The target was an HTH LysR-type domain-containing protein from Sphingomonas, and the sequence used may represent a single domain of it. The site, addressed by an antibody Fv, lay across neighbouring helices and the loop between them, on a surface rich in basic and polar side chains.

Target sequence: MDTERLRAFVALAEHGHFARAAHRLNITQPGLTKRIHALEAELGGALFDRQRQPAGVTPLGRLLLPQARRILSDIDALVDDARRAAAGEIGSLAIGFGL

Starting Fv: VH: EVQLVESGGGLVQPGGSLRLSCAASGFTISDYYIHWVRQAPGKGLEWVARIEPENGITNYADSVKGRFTISADTSKNTAYLQMNSLRAEDTAVYYCARSNEGTDSIGLDYWGQGTLVTVSS VL: DIQMTQSPSSLSASVGDRVTITCRASQDIDDLLAWYQQKPGKAPKLLIYSADTLQSGVPSRFSGSGSGTDFTLTISSLQPEDFATYYCQQGDILPITFGQGTKVEIK

Computed backbone of the complex, before any changes:
């Protein structure tokens, strides 16, 4: 499981339309479908109901969506914290964390 | 009989503008993606832009972003490429092509015959 | 961007030969690959999409294979009308990118 697949899931859930979600991610619609299918296969269940237009989120998708958003937010925050720490010091950076 | 016909190519000076047209027949453009792909003389294929005419969603190659605008008029079944601030490196044959929407296929299954754009002082 | 690298850049072969052209993507694109034929002065023509699916109206001597990063176009018995340049194209992420082309010349 990777962040590209999680971002695809969240983007499609937010936009409801494959074309708009794919546009947001700067990928093709088949590229978006590939990422969604890969995530669904990895999790063992469908995240979207494709019988509906726009595609509806399944019960599994609704369960996991808040968690997916938190994971992505935490990843973004980690990267942002690292950039700020590096930018806030001249020379060596010392971060107190248990190894 | 699916057809795409490009028009509007020609000779233009650097910094100039041209508008290309892609007239479609035998299908409704709002059911497909419409692309522009260019080929510089003696060179390979370079994707330029695409539009989903139903929703107006567009994407551009970095080399043309901010200078070129793809658009569509679904009532005329025609896509357009507005090219501004043209440079010598924009000299190419410009093709329009379609791809299927909502499938796992990426193929550009029908192409026009191309229109030549020459940017030269 | 995904870089598409074709090999060889050109080849010469005789009528009846089996011809193989390879295409490598710089990252995994699953089966989101298409092959095109282009004759001088003409637009490209779609041969194969989804790596291995033959486009309607394309002769069965053309076939495609591969998934992930390595793809192959095969012409089982080269014909005089197969003199052309061949391109692969990835359709996974934007920008859409093409290989540099493979020119096939008939001896």
């Amino acid at each position: 499981m990777d962040t590209e697949r999680l971002r695809a899931f969240v983007a499609l859930a937010e936009h409801g339309h494959f074309a708009r979600a794919a546009h947001r991610l700067n990928i093709t619609q088949p590229g978006l479908t590939k990422r969604i299918h890969a995530l669904e296969a990895e999790l063992g269940g469908a995240l979207f109901d494709r019988q509906r237009q726009p595609a509806g989120v399944t019960p599994l998708g609704r369960l996991l969506l808040p968690q997916a958003r938190r994971i992505l937010s935490d990843i973004d925050a980690l990267v942002d914290d690292a950039r700020r720490a590096a930018a806030g010091e001249i020379g060596s950076l010392a971060i107190g964390f248990g190894l | 009989e699916v057809q795409l016909v490009e028009s509007g190519g020609g000779l233009v000076q650097p910094g100039g503008s041209l508008r290309l047209s892609c007239a479609a027949s035998g299908f409704t453009i709002s059911d497909y993606y419409i692309h522009w792909v260019r080929q510089a003389p003696g060179k390979g294929l370079e994707w330029v832009a695409r539009i989903e005419p139903e929703n107006g969603i567009t994407n551009y190659a970095d080399s043309v972003k901010g200078r070129f605008t793809i658009s569509a008029d679904t009532s005329k079944n025609t896509a357009y490429l507005q090219m501004n601030s043209l440079r010598a490196e924009d000299t190419a044959v410009y093709y329009c092509a379609r791809s299927n929407e909502g499938t796992d296929s990426i193929g550009l299954d029908y192409w026009g015959q191309g229109t030549l754009v020459t940017v030269s002082s | 961007d995904i870089q598409m690298t074709q090999s060889p850049s050109s080849l010469s072969a005789s009528v009846g030969d089996r011809v193989t052209i390879t295409c490598r993507a710089s990252q995994d694109i699953d089966d989101l690959l298409a092959w095109y034929q282009q004759k001088p002065g003409k637009a490209p023509k779609l041969l194969i999409y989804s790596a291995d699916t033959l486009q309607s109206g394309v002769p069965s001597r053309f076939s495609g294979s591969g998934s992930g990063t390595d793809f192959t176009l095969t012409i089982s018995s080269l014909q005089p009308e197969d003199f052309a340049t061949y391109y692969c194209q990835q359709g996974d992420i934007l920008p859409i990118t093409f290989g540099q082309g493979t020119k096939v010349e008939i001896k």

All complexes were modelled, and every outcome was a prediction drawn from those models, not a measurement. Binder residues carry the prefix H: (heavy chain) or L: (light chain) and are numbered sequentially along each chain; target residues have no prefix. In the starting model, CDR-L3 ran along target residues N26 to T28, CDR-L1 met P30 and K34, and CDR-H2 covered A19, R20 and H23. Each candidate was made from, and compared with, the current lead, initially the starting Fv. Mutations were carried forward only where stated.

Candidate 1 carried H:E52D/H:N55Q/L:D92E. H:E52 and H:N55 had only grazed A19 and R20, respectively, whereas L:D92 had hydrogen-bonded to T28 through its backbone and formed salt bridges with K34 and R35. The candidate came out behind in the prediction. Its binding mode was uncertain; the longer glutamate may have misplaced the charge at L:92, but no mutation was isolated.

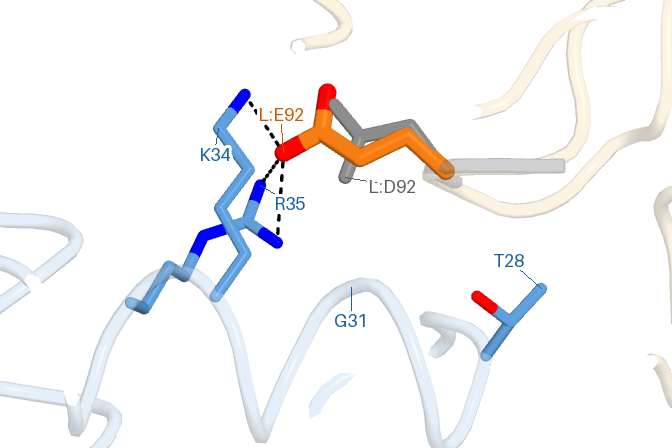
L:D92E beside T28, K34 and R35, with the old side chain in gray, the new one in orange and target residues in blue. In every panel, a dashed line is a polar contact in that particular model; the discussion ignores those that don't recur across predictions.

Candidate 2 combined H:I57V/H:N59T/L:I93F. H:I57 had rested against A19, R20 and H23, H:N59 had hydrogen-bonded to H23, and L:I93 had contacted I27. In the prediction, this set fell behind. No reliable placement emerged, leaving open whether the shorter CDR-H2 side chains or the bulkier CDR-L3 residue mattered.

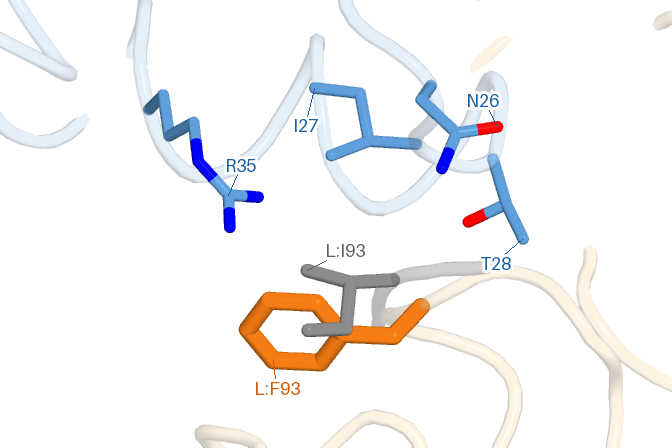
L:I93F near N26, I27, T28 and R35.

Candidate 3, L:D92S, changed only the aspartate that paired with K34 and R35. It came out behind the current lead, with no dependable model of its contacts. Serine is polar but short and uncharged, so loss of the salt bridges was a plausible cause.

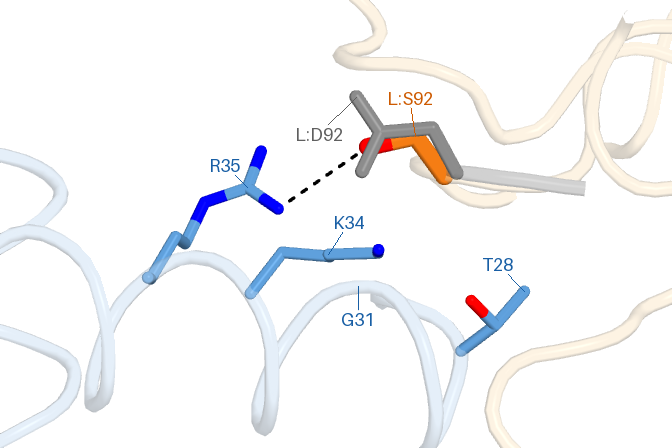
L:D92S with T28, G31, K34 and R35.

Candidate 4, L:L94I, altered a leucine that lay against N26 and I27 and shared a main-chain hydrogen bond with N26. The prediction put it ahead, and it became the current lead. Isoleucine kept those contacts and added hydrogen bonding from its backbone to N26. Its β-branched side chain may have favored an extended backbone while preserving nonpolar contact with I27.

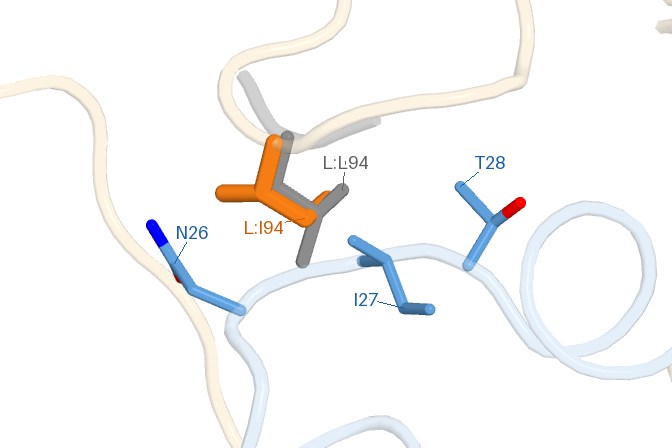
L:L94I alongside N26, I27 and T28.

Candidate 5 introduced H:I57Y/H:N59L/L:G91F/L:D92F. H:I57 had covered A19, R20 and H23, and H:N59 now only brushed H23 and N26. Both light-chain residues had bonded to T28 through their backbones, with L:D92 also pairing with K34 and R35. This candidate came out far behind in the prediction and could not be placed with confidence. Adjacent aromatic rings may have crowded the T28 region while removing a useful charge.

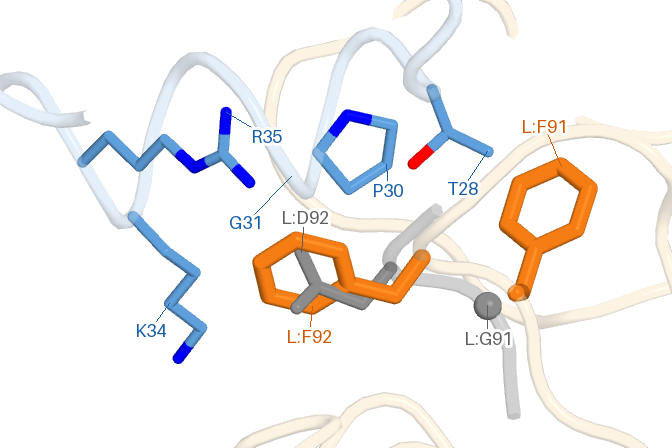
L:G91F/L:D92F near T28, P30, K34 and R35.

Candidate 6, H:I106L, exchanged a CDR-H3 residue that leaned on P30 for its isomer. It finished about level with the current lead. The leucine contacted T28 instead, apparently an even trade.

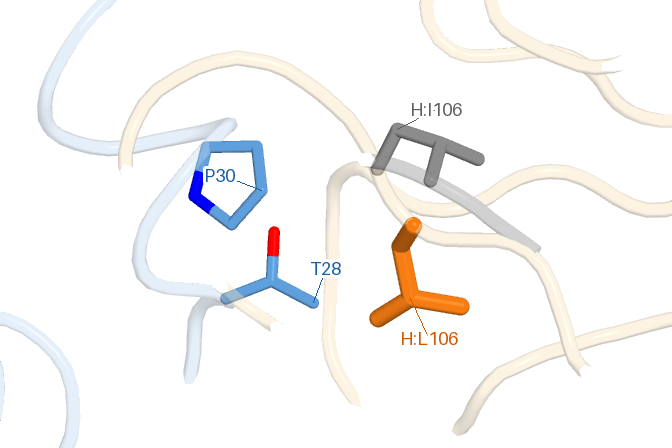
H:I106L beside T28 and P30.

Candidate 7 carried H:E101Q/L:G91F/L:D92E. H:E101 had made marginal contact with Q29, while the light-chain pair had held T28 and, through L:D92, K34 and R35. The prediction left it far behind. No trustworthy complex was obtained, although the recurrence of L:G91F hinted that this position had little room for a side chain.

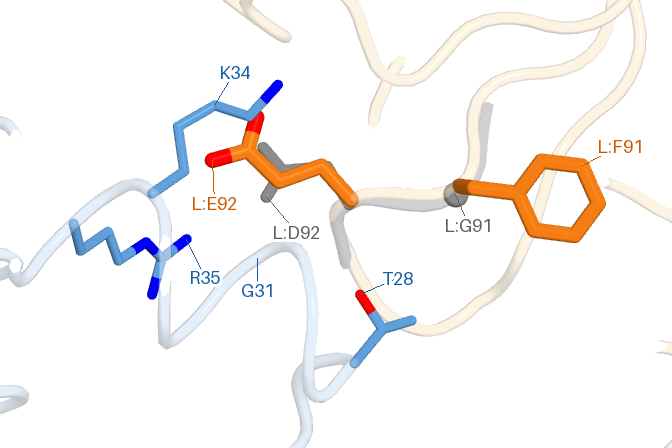
L:G91F/L:D92E with T28, G31, K34 and R35.

Candidate 8, L:D92T, replaced the partner of T28, K34 and R35 with a small, β-branched residue. It came out far behind in the prediction, and its contacts could not be assigned. Like serine, threonine removed the charge; its branching may also have disturbed the backbone pairing with T28.

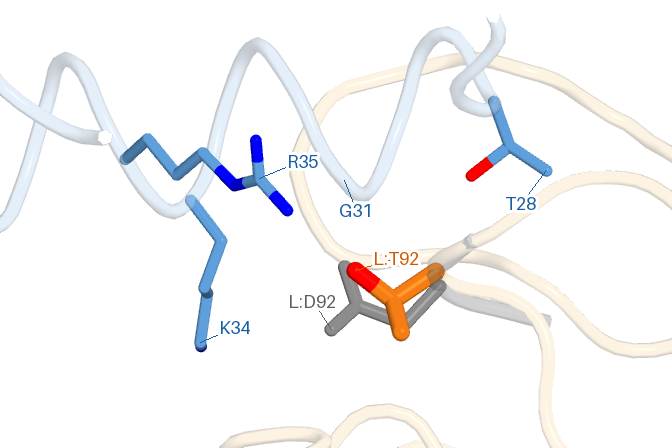
L:D92T facing T28, G31, K34 and R35.

Candidate 9 combined H:S105R/L:D30I/L:G91R/L:I94L. H:S105 had skimmed P30, L:D30 had lain against K34, L:G91 had bonded to T28, and L:I94 had engaged N26 and I27. The set landed far behind the current lead, without a well-defined binding mode. It undid the earlier gain at L:94 and put a large cation in place of glycine near a basic surface, either of which could have contributed.

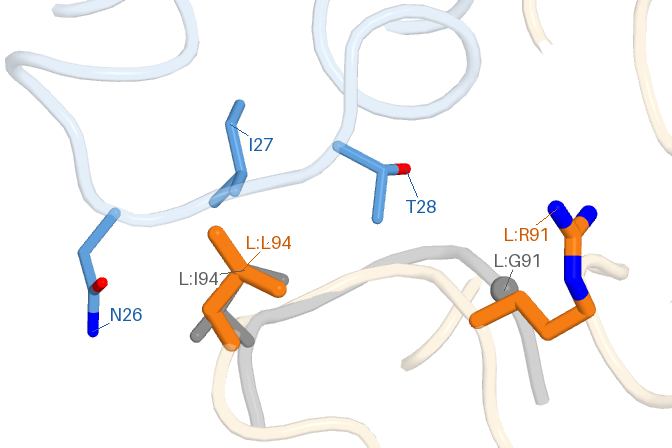
L:G91R/L:I94L near N26, I27 and T28.

Candidate 10, H:N55E, changed a CDR-H2 asparagine that scarcely reached H17 and R20. It came out far ahead in the prediction and became the current lead. The glutamate lay against H17, hydrogen-bonded to it and formed a salt bridge with R20, suggesting that greater reach, here with a complementary charge, suited this patch. Elsewhere, H:Y33 and H:E101 gained contacts with Q29, while H:T103 left T33.

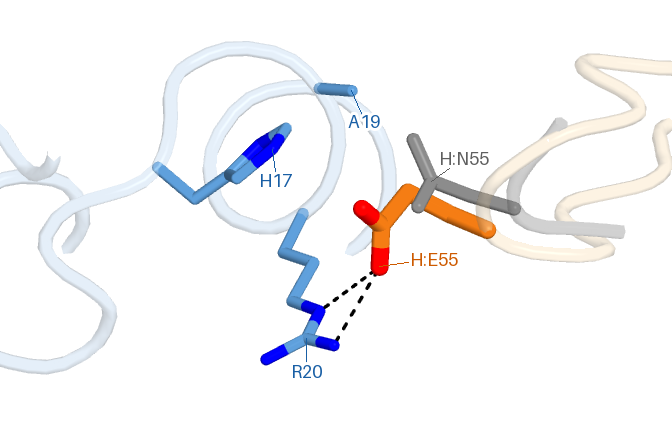
H:N55E beside H17, A19 and R20.

Candidate 11, L:I94D, placed an acid where isoleucine had contacted N26 and I27. The prediction placed it behind. Aspartate retained the main-chain pairing with N26 but lost the additional hydrogen bonding and the I27 contact, consistent with a preference for a nonpolar side chain. H:T58 and H:N59 gained bonds to H23, but H:E101 disengaged from Q29 and P30.

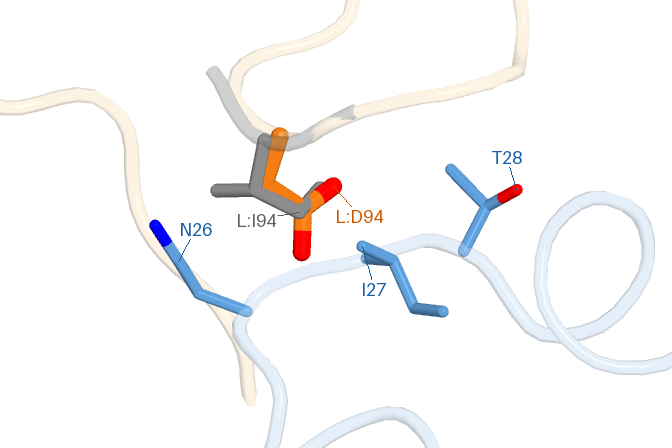
L:I94D with N26, I27 and T28.

Candidate 12 introduced H:E55Q/H:G102E/H:I106V/L:L32D. H:E55 had engaged H17 and R20, H:G102 had grazed Q29, H:I106 had touched P30, and L:L32 had spanned P30 and K34. It came out far behind in the prediction. H:Q55 hydrogen-bonded to R20, H:E102 found no stable partner, and H:V106 contacted T28 and P30. L:D32 formed a salt bridge with K34 but left P30, and H:D104 lost its bond to T33. Uncovering the nonpolar proline ring may have cost more than the new ion pair returned, although the mutations were not separated.

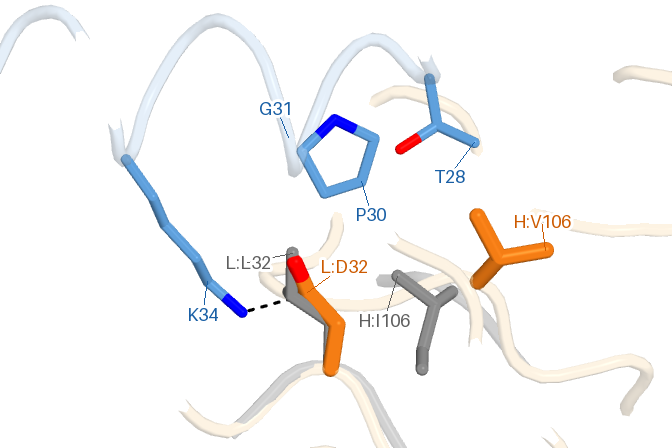
H:I106V/L:L32D around T28, P30, G31 and K34.

Candidate 13 carried H:I57D/H:D104E/L:D30P. H:I57 had covered A19, R20 and H23, H:D104 had hydrogen-bonded to T33, and L:D30 had touched K34. The result was neither clearly ahead nor behind. H:D57 formed a salt bridge with R20 and kept H23, and L:P30 still met K34. However, H:E104 only skirted P30 and T33, and H:E101 lost Q29 and P30, so gains and losses probably cancelled.

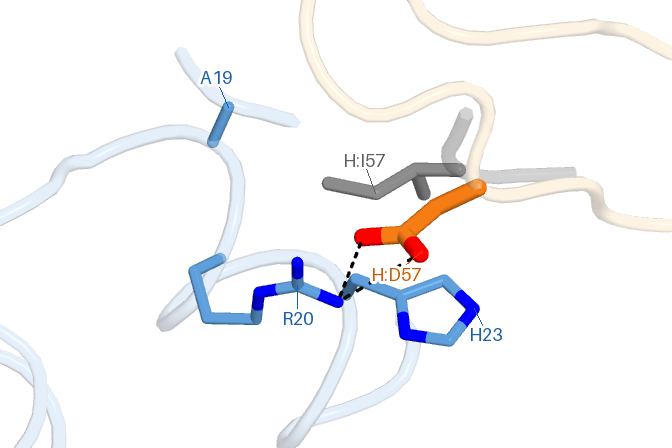
H:I57D near A19, R20 and H23.

Candidate 14 combined H:I57F/H:G102N/H:S105K/L:I96L. H:I57 had occupied the A19, R20 and H23 patch, H:G102 and H:S105 had lightly touched Q29 and P30, respectively, and L:I96 had made no persistent contact. This set came out ahead in the prediction and was adopted as the current lead. H:F57 covered the same patch, the other new residues made only glancing contacts, and H:N59 gained a hydrogen bond to N26. H:Y33 lost its packing with Q29, and H:D104 its bond to T33. The broader aromatic surface might have helped, but its contribution was not isolated.

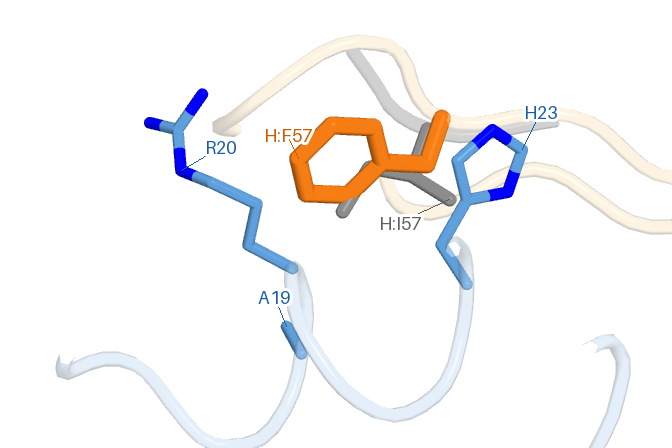
H:I57F against A19, R20 and H23.

Candidate 15 introduced H:E101Y/L:I29S/L:I93L. H:E101 had nestled against T28, Q29 and P30 and hydrogen-bonded to the Q29 backbone. L:I29 had just reached K34, and L:I93 had brushed N26 to T28 and R35. In the prediction, the candidate dropped far behind. H:Y101 contacted A19 and Q29 without the hydrogen bond, L:S29 had no lasting contact, and L:L93 met I27. K34 exchanged its bonds with L:D28 and L:D92 for a salt bridge with L:D31, and H:N59 released N26. Carboxylates suit the exposed backbone amides at the start of a helix, so losing H:E101 was one plausible cause.

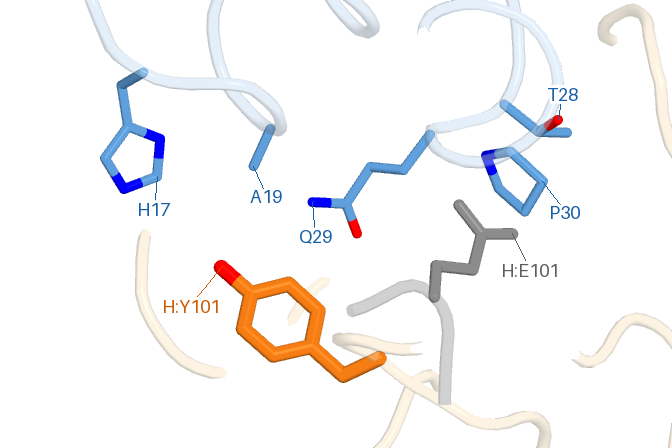
H:E101Y with A19, T28, Q29 and P30.

Candidate 16, H:S99D, changed a CDR-H3 serine with no sustained target contact. It came out about even in the prediction. The aspartate likewise found no partner, which probably explained the lack of effect.

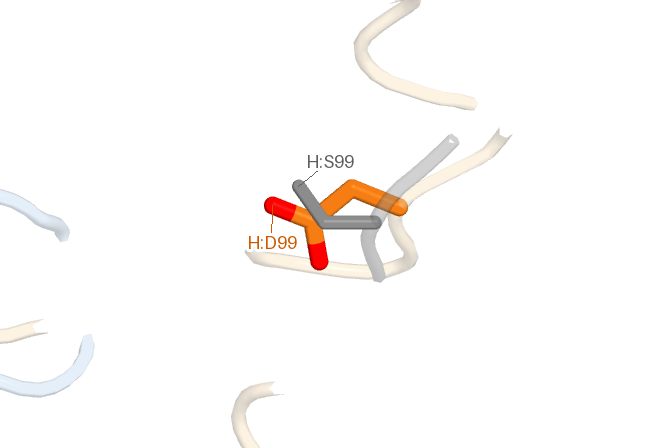
H:S99D, with no target residue close enough to be drawn.

Candidate 17, L:D92L, put a nonpolar residue in place of the aspartate that bonded to T28, K34 and R35. It finished behind the current lead. Leucine kept the main-chain pairing with T28 and contacted G31 but could form no salt bridges. L:D31 took up K34, while H:N59 and L:D28 lost their bonds to N26 and K34, respectively. As with serine and threonine, the missing carboxylate seemed the likeliest cost.

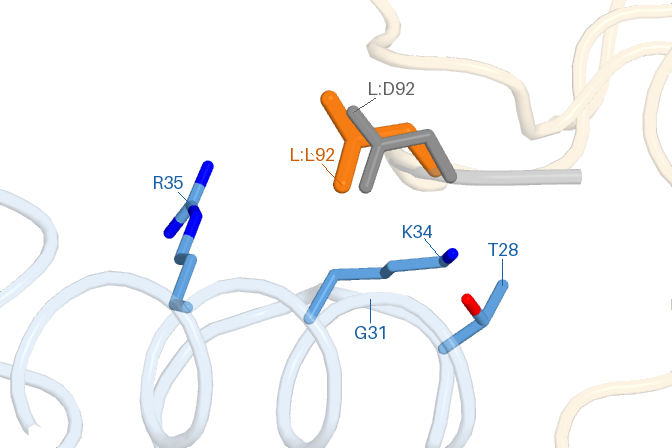
L:D92L beside T28, G31, K34 and R35.

Candidate 18 carried H:E55Q/H:N102K/L:D30Y. H:E55 had formed a salt bridge with R20, H:N102 had grazed Q29, and L:D30 had rested on K34. It came out ahead in the prediction and became the current lead. H:Q55 lay against H17, H:K102 remained peripheral, and L:Y30 extended over K34 and R35. H:Y33 regained its packing with Q29 and H:D104 re-engaged T33, whereas H:E101 lost packing with Q29 and the H:N59 and L:D28 hydrogen bonds disappeared. Tyrosine may have suited the long lysine and arginine side chains, though no single mutation could be credited. In this combination, the charge at H:55 was evidently dispensable.

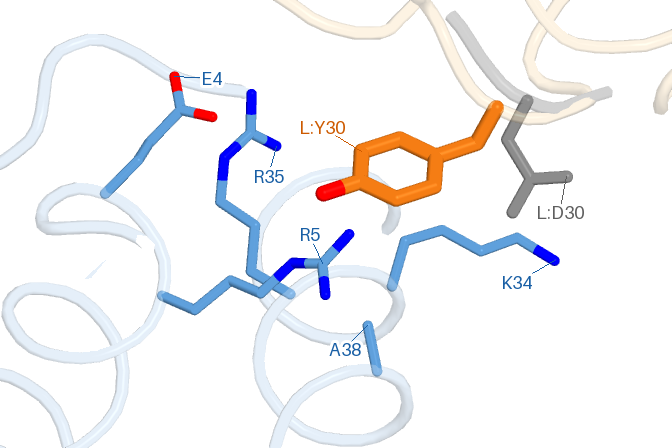
L:D30Y near R5, K34, R35 and A38.

Candidate 18 was the best design overall and came out far ahead of the starting Fv in the prediction, with a confidently modelled interface. It differed from the start by H:N55Q/H:I57F/H:G102K/H:S105K/L:D30Y/L:L94I/L:I96L.

Final Fv: VH: EVQLVESGGGLVQPGGSLRLSCAASGFTISDYYIHWVRQAPGKGLEWVARIEPEQGFTNYADSVKGRFTISADTSKNTAYLQMNSLRAEDTAVYYCARSNEKTDKIGLDYWGQGTLVTVSS VL: DIQMTQSPSSLSASVGDRVTITCRASQDIYDLLAWYQQKPGKAPKLLIYSADTLQSGVPSRFSGSGSGTDFTLTISSLQPEDFATYYCQQGDIIPLTFGQGTKVEIK

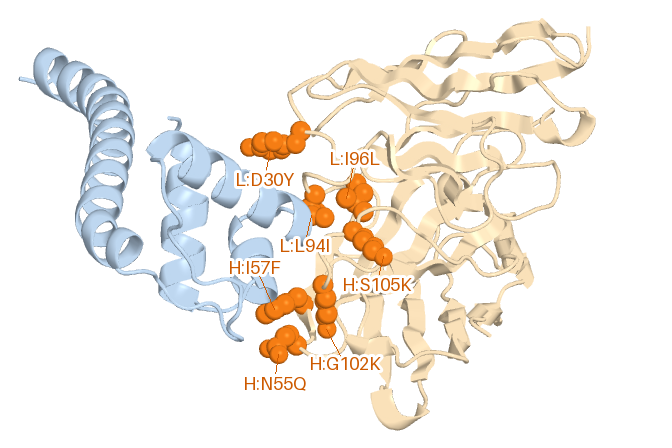
The final complex, with the target in pale blue, the binder in pale orange and side chains that differ from the start as orange spheres.

Overall, the predictions favored a CDR-L3 backbone paired with N26 and T28, with glycine at L:91, aspartate at L:92 facing K34 and R35, and isoleucine at L:94 against I27. In CDR-H2, they favored a long polar side chain at H:55 reaching toward H17 and R20. With support only from combined mutations, they also favored aromatics at H:57 and L:30, glutamate at H:101 by the Q29 backbone, and leucine at L:32 over P30. Either isoleucine or leucine served at H:106, and hydrogen bonds from H:Y33 to Q29 and H:D104 to T33 rounded out the modelled interface. The predictions argued against replacing L:D92 or making L:94 acidic and, less directly, against bulk at L:91. Although the site was basic, an added acid was clearly favored only where it reached a partner without displacing a nonpolar side chain.